Minibinder design against aminodeoxychorismate/anthranilate synthase component II

The target is aminodeoxychorismate/anthranilate synthase component II from a Flavobacteriales bacterium.

Target sequence: MKVLIIDNFDSFTYNLHHYVREFVEDCVVVRSNQISEVDIKNYDKIILSPGPSLPYNHPVIFDVLKRFSKTKSILGICLGHQAIVEFFDGKLENLQDVKHGISSENQIIEDDSIFQGMSKEFKIAHYHSWVAERHSLPNCLLITSENKDGLIMSVSHQRYDVKGIQFHPESVLTDNGKLIIKNWLFS

Starting binder sequence: QNEYNYPGGNTKEEYEVLMQMEFYRAVKFELEHRIGEPGYEQKYNYVQEQLEYLEDQLLELWEARQ

Predicted starting complex, target first:
């Protein structure tokens, strides 16, 4: 198994790399502006990292989704999740008065392989001011978890092996975030 | 005593570094709402330097497990 992490200029990409390396020896990190230095076709699974700003500032993510969403296993985290939502024609909405750097409660609402062995409720790291808008979410994206306020926290494409999580499994503020990564790797 | 009994299977030292990184991640997110304000660039660079330093410490701790 070969895993590619596409780093969207995130300060925690190597925490993700560390989690993946506990289960997979062949894991490469490439910064999105250096994507031409790798041949993405040689990888089985792709992580789209968190990153600053919104997906429109990261056109490489959309190119990867366009070329590989039907044939590769893809996990988008925070920014990467938001790009997946927009790639499939969903919209994002801005949240008011959110706090960062705290845990909040998340609830699994659909069985998904990434949540195997997780409690139905678990704490998640809160580092976002934008989330997927519910009423514009396309039918091809199944909502798999929501926070206590009903905000979408994870999605799974119903046909392709493409999943997004709004929260940060690489954060120690997320309960069992490493287990989520393990489950995705072996799903 | 179990050295790896902190959240995420971390040692105490790893967990303390990770929690400091979470603090600076929160500060970084708050600064992103203030782009263009006086002093923004210096504050952002300071936070980035702290995160880079903490990441280097964490990598050393992870290497020491081997």

All structures and effects on binding described here are computational predictions, with nothing measured experimentally.

The first candidate carries W62F in the binder's second helix, and is predicted to be harmful relative to the starting design. Tryptophan lies against target N15 and H18 and hydrogen bonds to H18. Phenylalanine keeps both neighbours but has no ring NH and loses the bond. Binder K28 and L51 also let go of target S11 and F12, respectively.

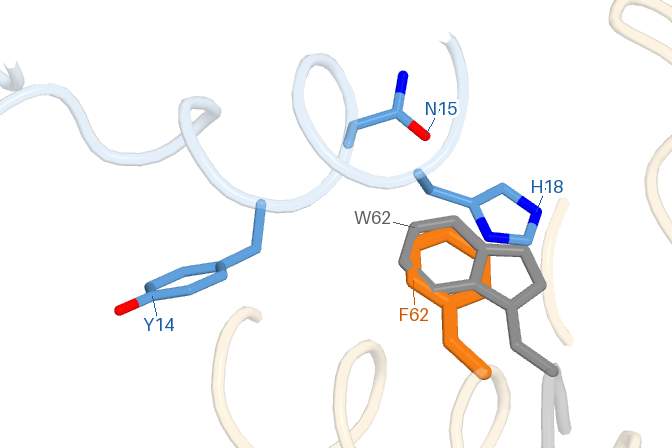
W62F beside target Y14, N15 and H18, with the old side chain in gray, the new one in orange and target residues in blue. The close-ups each come from a single predicted structure, whose polar contacts are dashed; some don't hold up in repeat predictions, and the text doesn't count them.

N10H, in the loop before the binder's first helix, gives a predicted gain. Asparagine only grazes target V172, whereas histidine rests against target Y19 and hydrogen bonds to it, plausibly because a polar ring suits both the ring and the hydroxyl of tyrosine. Binder L18, M19 and E22 add contacts with target N15, V172 and F12, respectively, though binder L51 leaves F12. This becomes the best design so far.

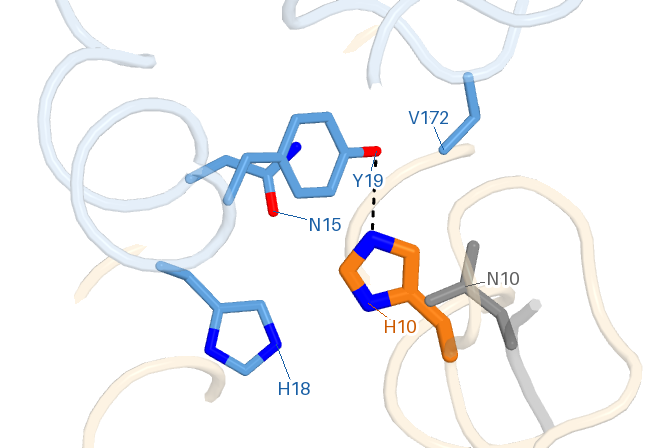
N10H with target N15, H18, Y19 and V172.

R25H, in the first helix, is predicted to be very harmful. Arginine lies along target F12 and Y127, hydrogen bonds to H168 and forms a salt bridge with E170. Histidine still meets the aromatic rings but loses both polar links, probably because it is shorter and mostly uncharged. Arginine stays.

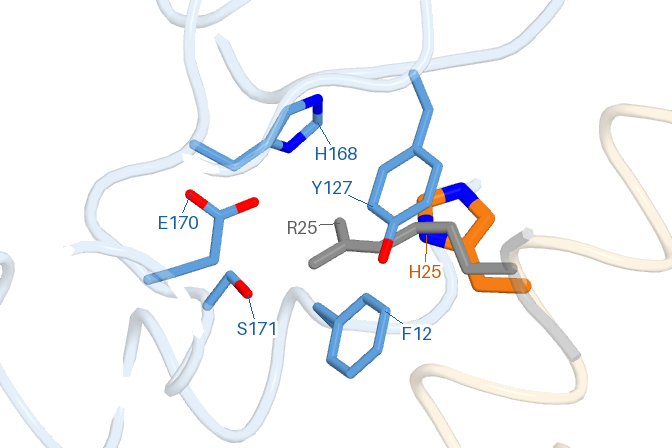
R25H with target F12, Y127, H168, E170 and S171.

The next candidate pairs P7I in the loop with E22D in the first helix, for a large predicted loss. Isoleucine gives up proline's faint contact with target V172. Aspartate keeps glutamate's hydrogen bonds to target Y127 and S171, but the shorter side chain no longer sits snugly against S171. The backbone of binder G8 also loses its hydrogen bond to target K178, and a new salt bridge from binder R25 to target D10 does not compensate. Either substitution could be responsible, and neither is kept.

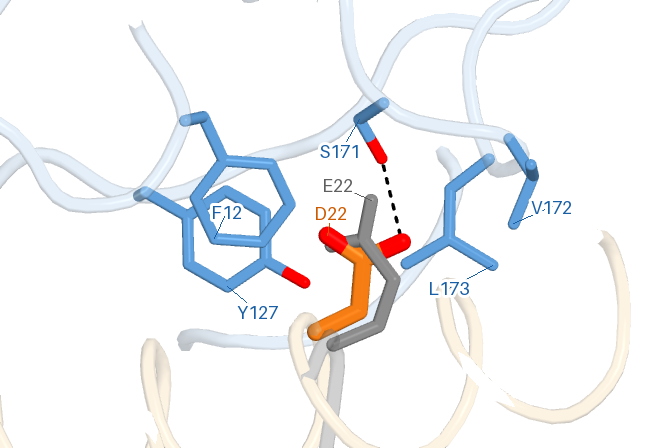
E22D with target F12, Y127, S171, V172 and L173.

A predicted loss follows from Y15K in the first helix. Tyrosine covers the hydrophobic side chain of target V172, while lysine finds no lasting partner. Binder L18 and H33 also part from target N15 and V98, respectively. A flexible, charged side chain seems a poor replacement for a ring beside valine.

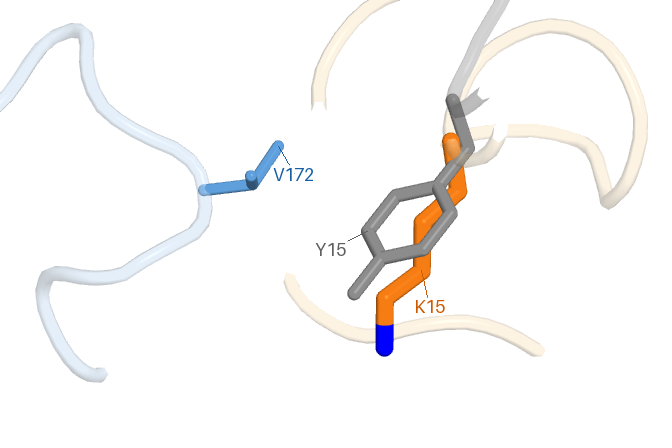
Y15K with target V172.

L18F, one turn further along that helix, is predicted to be strongly harmful. Phenylalanine touches target N15 and V172 just as leucine does, but binder H10 no longer rests against target Y19, binder M19 leaves V172, and binder H33 leaves target V98. The bulkier ring may keep neighbouring side chains from settling onto the target.

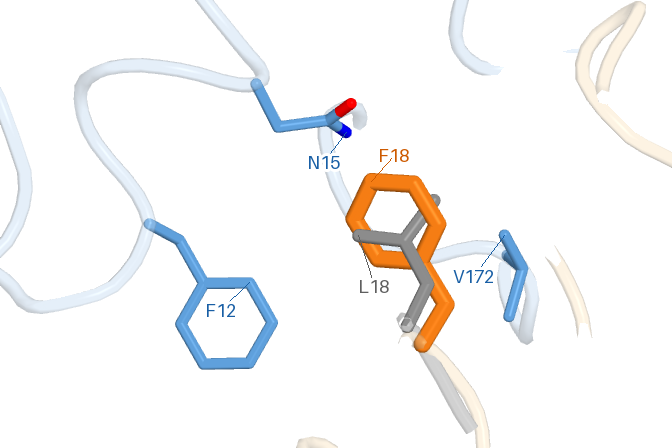
L18F with target F12, N15 and V172.

Combining L18H and H33L, both in the first helix, brings a predicted loss. Histidine at binder position 18 retains leucine's contacts and adds a hydrogen bond to target N15. At position 33, the original histidine touches target V98 and hydrogen bonds to S129, whereas leucine merely brushes S129. Binder M19 also loses target V172, and binder E22 loses target F12. The cost cannot be assigned to either substitution, and both are dropped.

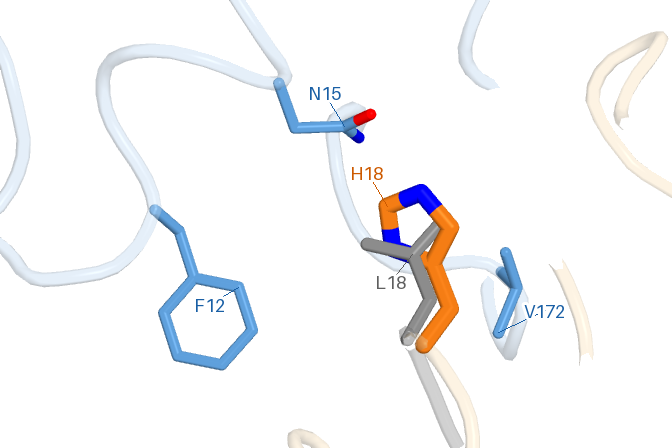
L18H with target F12, N15 and V172.

With L18Y, the predicted loss is large. Tyrosine still reaches target N15 and V172, but binder M19 again comes away from V172, and binder E22 from target F12. Every ring tried at position 18 coincides with loss of that M19 contact, which suggests that the space fits a branched aliphatic side chain better than a flat, rigid one.

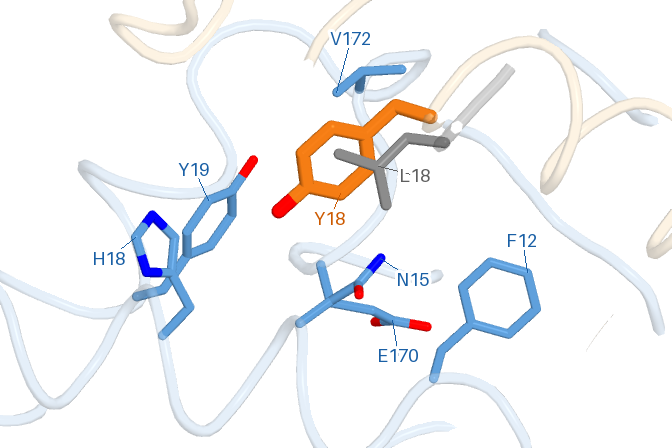
L18Y with target F12, N15, H18, Y19, E170 and V172.

Y15D is predicted to be very harmful. Aspartate gives up tyrosine's contact with target V172 and makes no stable one of its own. Among other losses, the hydrogen bond from binder H10 to target Y19 disappears. Since lysine also fares poorly here, the missing ring is a likelier common cause than the sign of the charge.

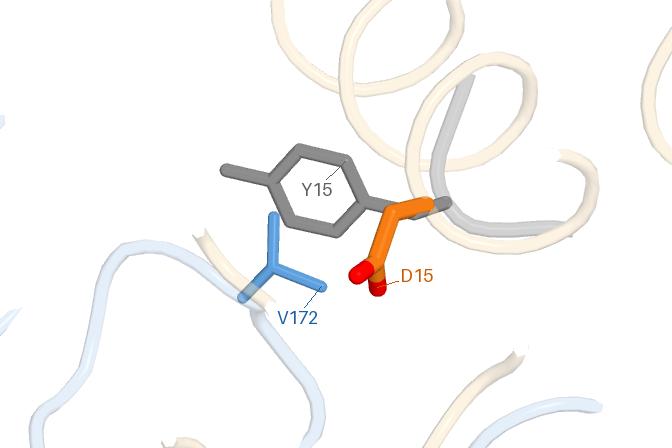
Y15D with target V172.

E55R and E63D, made together in the second helix, are predicted to be helpful. Binder E55 lies against target Y14, while the arginine replacing it sits near the like-charged target R31. Position 63 has no consistent target contact with either acid. Binder H10 also loses its hold on target Y19, and binder L18 leaves target N15. These contacts do not explain the gain, and neither substitution can be credited alone. Both join N10H in the best design so far.

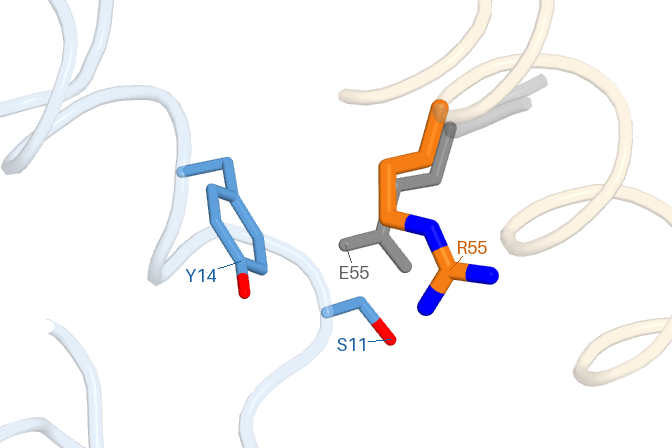
E55R with target S11 and Y14.

Reversing a charge in the first helix with R25E produces a predicted loss. Glutamate stays against target F12 and Y127 and hydrogen bonds to S11, but it forfeits arginine's links to H168 and E170 and brings a negative charge close to target D10. Binder H10 regains target Y19 and bonds to N15, which may soften the cost of placing an acid in this acidic patch.

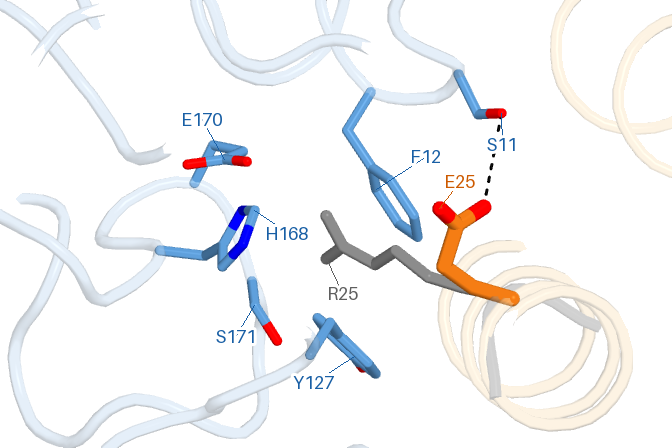
R25E with target S11, F12, Y127, H168, E170 and S171.

F23Y, in the first helix, is predicted to be harmless, with essentially no change. Neither ring makes a sustained contact with the target, so the added hydroxyl appears to have nothing to engage. The best design so far keeps phenylalanine.

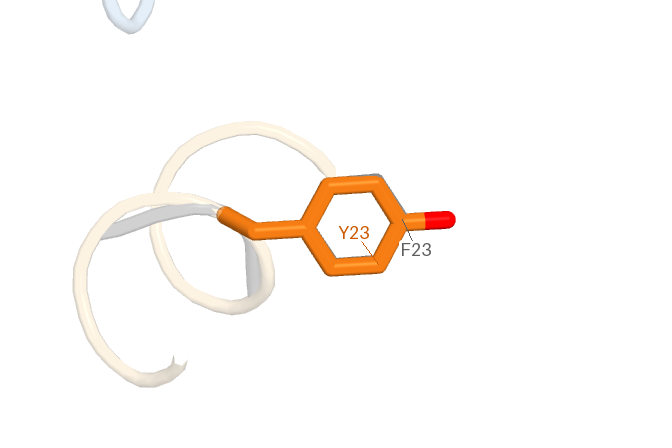
F23Y, with no target residue near enough to be drawn.

In the binder's loop, G8L leads to a large predicted loss. The backbone hydrogen bond to target K178 is present with either residue, so the contacts leave this result unexplained. Glycine can adopt backbone angles that are unfavourable for leucine, and the loop may depend on that freedom.

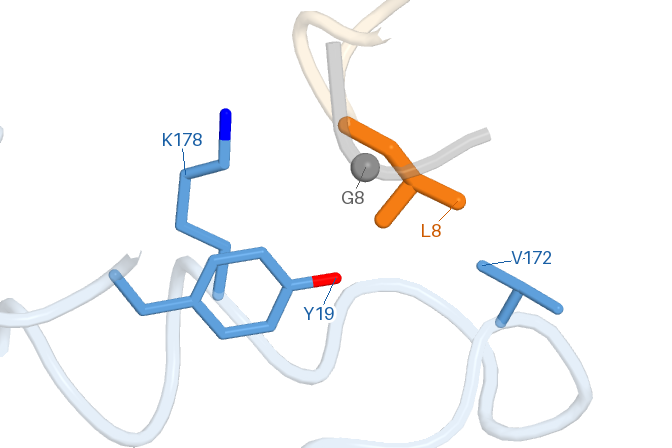
G8L with target Y19, V172 and K178.

The candidate with Y15E shows a predicted loss. Although longer than aspartate, glutamate also fails to take over tyrosine's contact with target V172, and binder E22 slips off target F12. All the charged replacements at position 15 lose the valine contact, consistent with a need for nonpolar surface there.

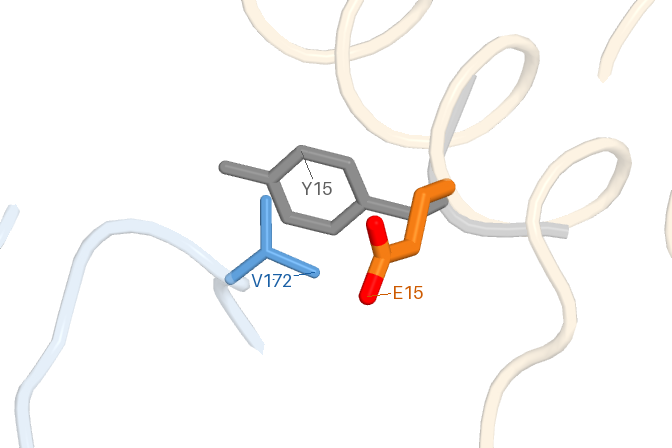
Y15E with target V172.

W62F, now made on the design carrying N10H, E55R and E63D, is predicted to be helpful. Phenylalanine remains against target N15 and H18, giving up tryptophan's contact with Y14 and its hydrogen bond to H18. Meanwhile, binder H10 gains hydrogen bonds to target N15 and Y19 and settles against the Y19 ring. The smaller side chain may leave room for this histidine, which is absent from the starting design, where the same substitution is a predicted loss. The changes at positions 55 and 63 could also matter. This becomes the best design so far.

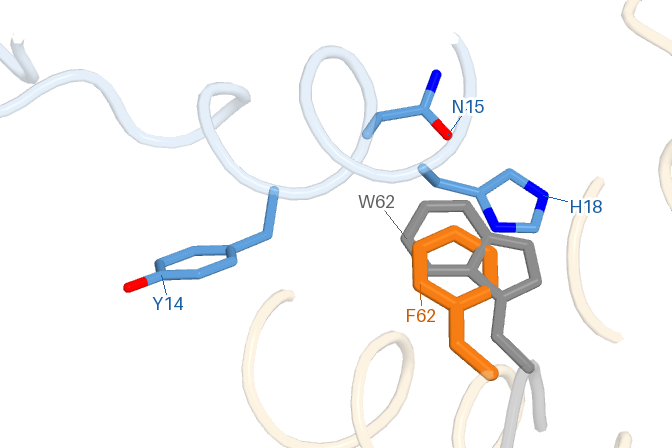
W62F with target Y14, N15 and H18.

At the same position, F62K is predicted to be strongly harmful. Lysine touches target H18 and hydrogen bonds to it, but lacks phenylalanine's contact with N15. Binder H10 loses its bond to N15 as well, and binder L51 and R65 leave target S11 and H18, respectively. A hydrogen bond to H18 apparently cannot replace a ring that spans this patch.

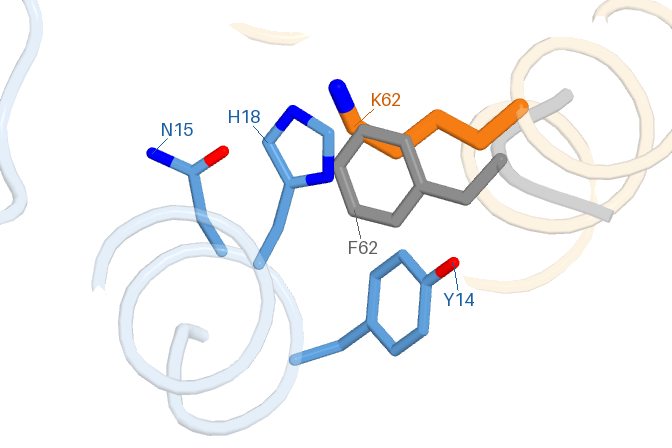
F62K with target Y14, N15 and H18.

R25K gives a large predicted loss. Lysine preserves the positive charge and the contacts with target F12 and Y127, but forms a salt bridge with D10 in place of arginine's links to H168 and E170. Histidine and glutamate lose those same links, so the site seems to favour the reach and hydrogen bonding of the guanidinium group over charge alone.

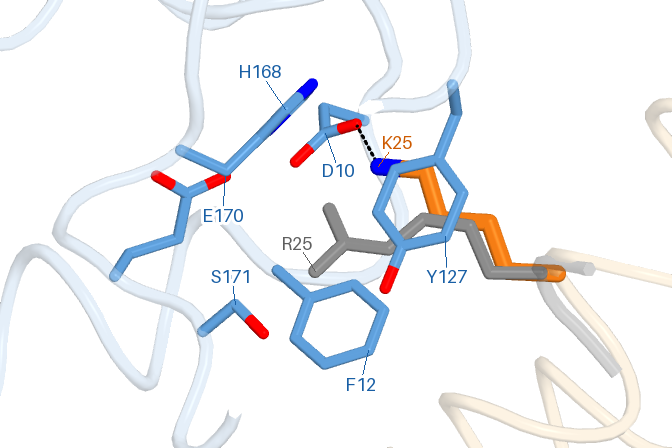
R25K with target D10, F12, Y127, H168, E170 and S171.

M21V, in the first helix, is predicted to be very harmful. Valine touches target F12 as methionine does, but binder E22 loses F12, binder H10 its bond to target N15, and binder L51 its contact with target S11. New contacts from binder R55 and L58 to target Y14 do not make up for this. Short, beta-branched valine may fill the space less well, and it is generally less suited to a helix. Methionine stays.

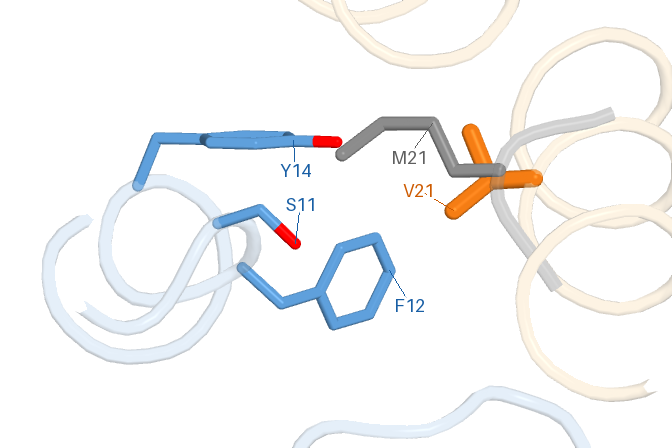
M21V with target S11, F12 and Y14.

The best design overall carries N10H, E55R, W62F and E63D. It shows a large predicted gain over the start, and its interface is modelled with confidence.

Final binder sequence: QNEYNYPGGHTKEEYEVLMQMEFYRAVKFELEHRIGEPGYEQKYNYVQEQLEYLRDQLLELFDARQ

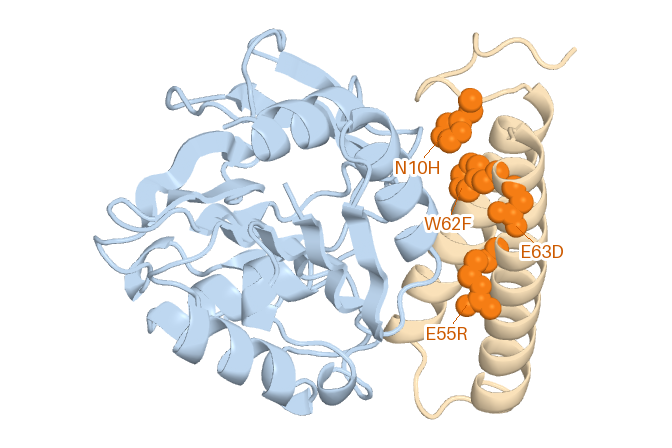
The final complex, with the target in pale blue, the binder in pale orange and side chains that differ from the start as orange spheres.

The predictions favour a binder whose first helix covers target F12, V172 and L173 with nonpolar surface, supplied here by Y15, L18, M19 and M21. Alongside these, binder E22 hydrogen bonds to target Y127 and S171, binder R25 reaches target H168 and E170, and binder F29 lies against target Y127 and H128. Arginine is preferred at position 25 over every alternative tried, including lysine.

In the binder's loop, the predictions favour glycine at position 8, with its backbone bonded to target K178, and histidine at 10, facing target N15 and Y19. In the second helix, they favour a ring at position 62 against target N15 and H18, with phenylalanine ahead of tryptophan once the other retained substitutions are present. Binder R55 and D63 are supported only as a pair, for reasons that remain unclear, and position 23 tolerates tyrosine.

The binder changes to avoid, by these predictions, are a charge at position 15, a large ring at 18, valine at 21, leucine at 8 and lysine at 62. P7I with E22D and L18H with H33L are disfavoured as pairs. An added hydrogen bond or salt bridge does not by itself signal a predicted gain, so each substitution is best judged together with what happens to its neighbours.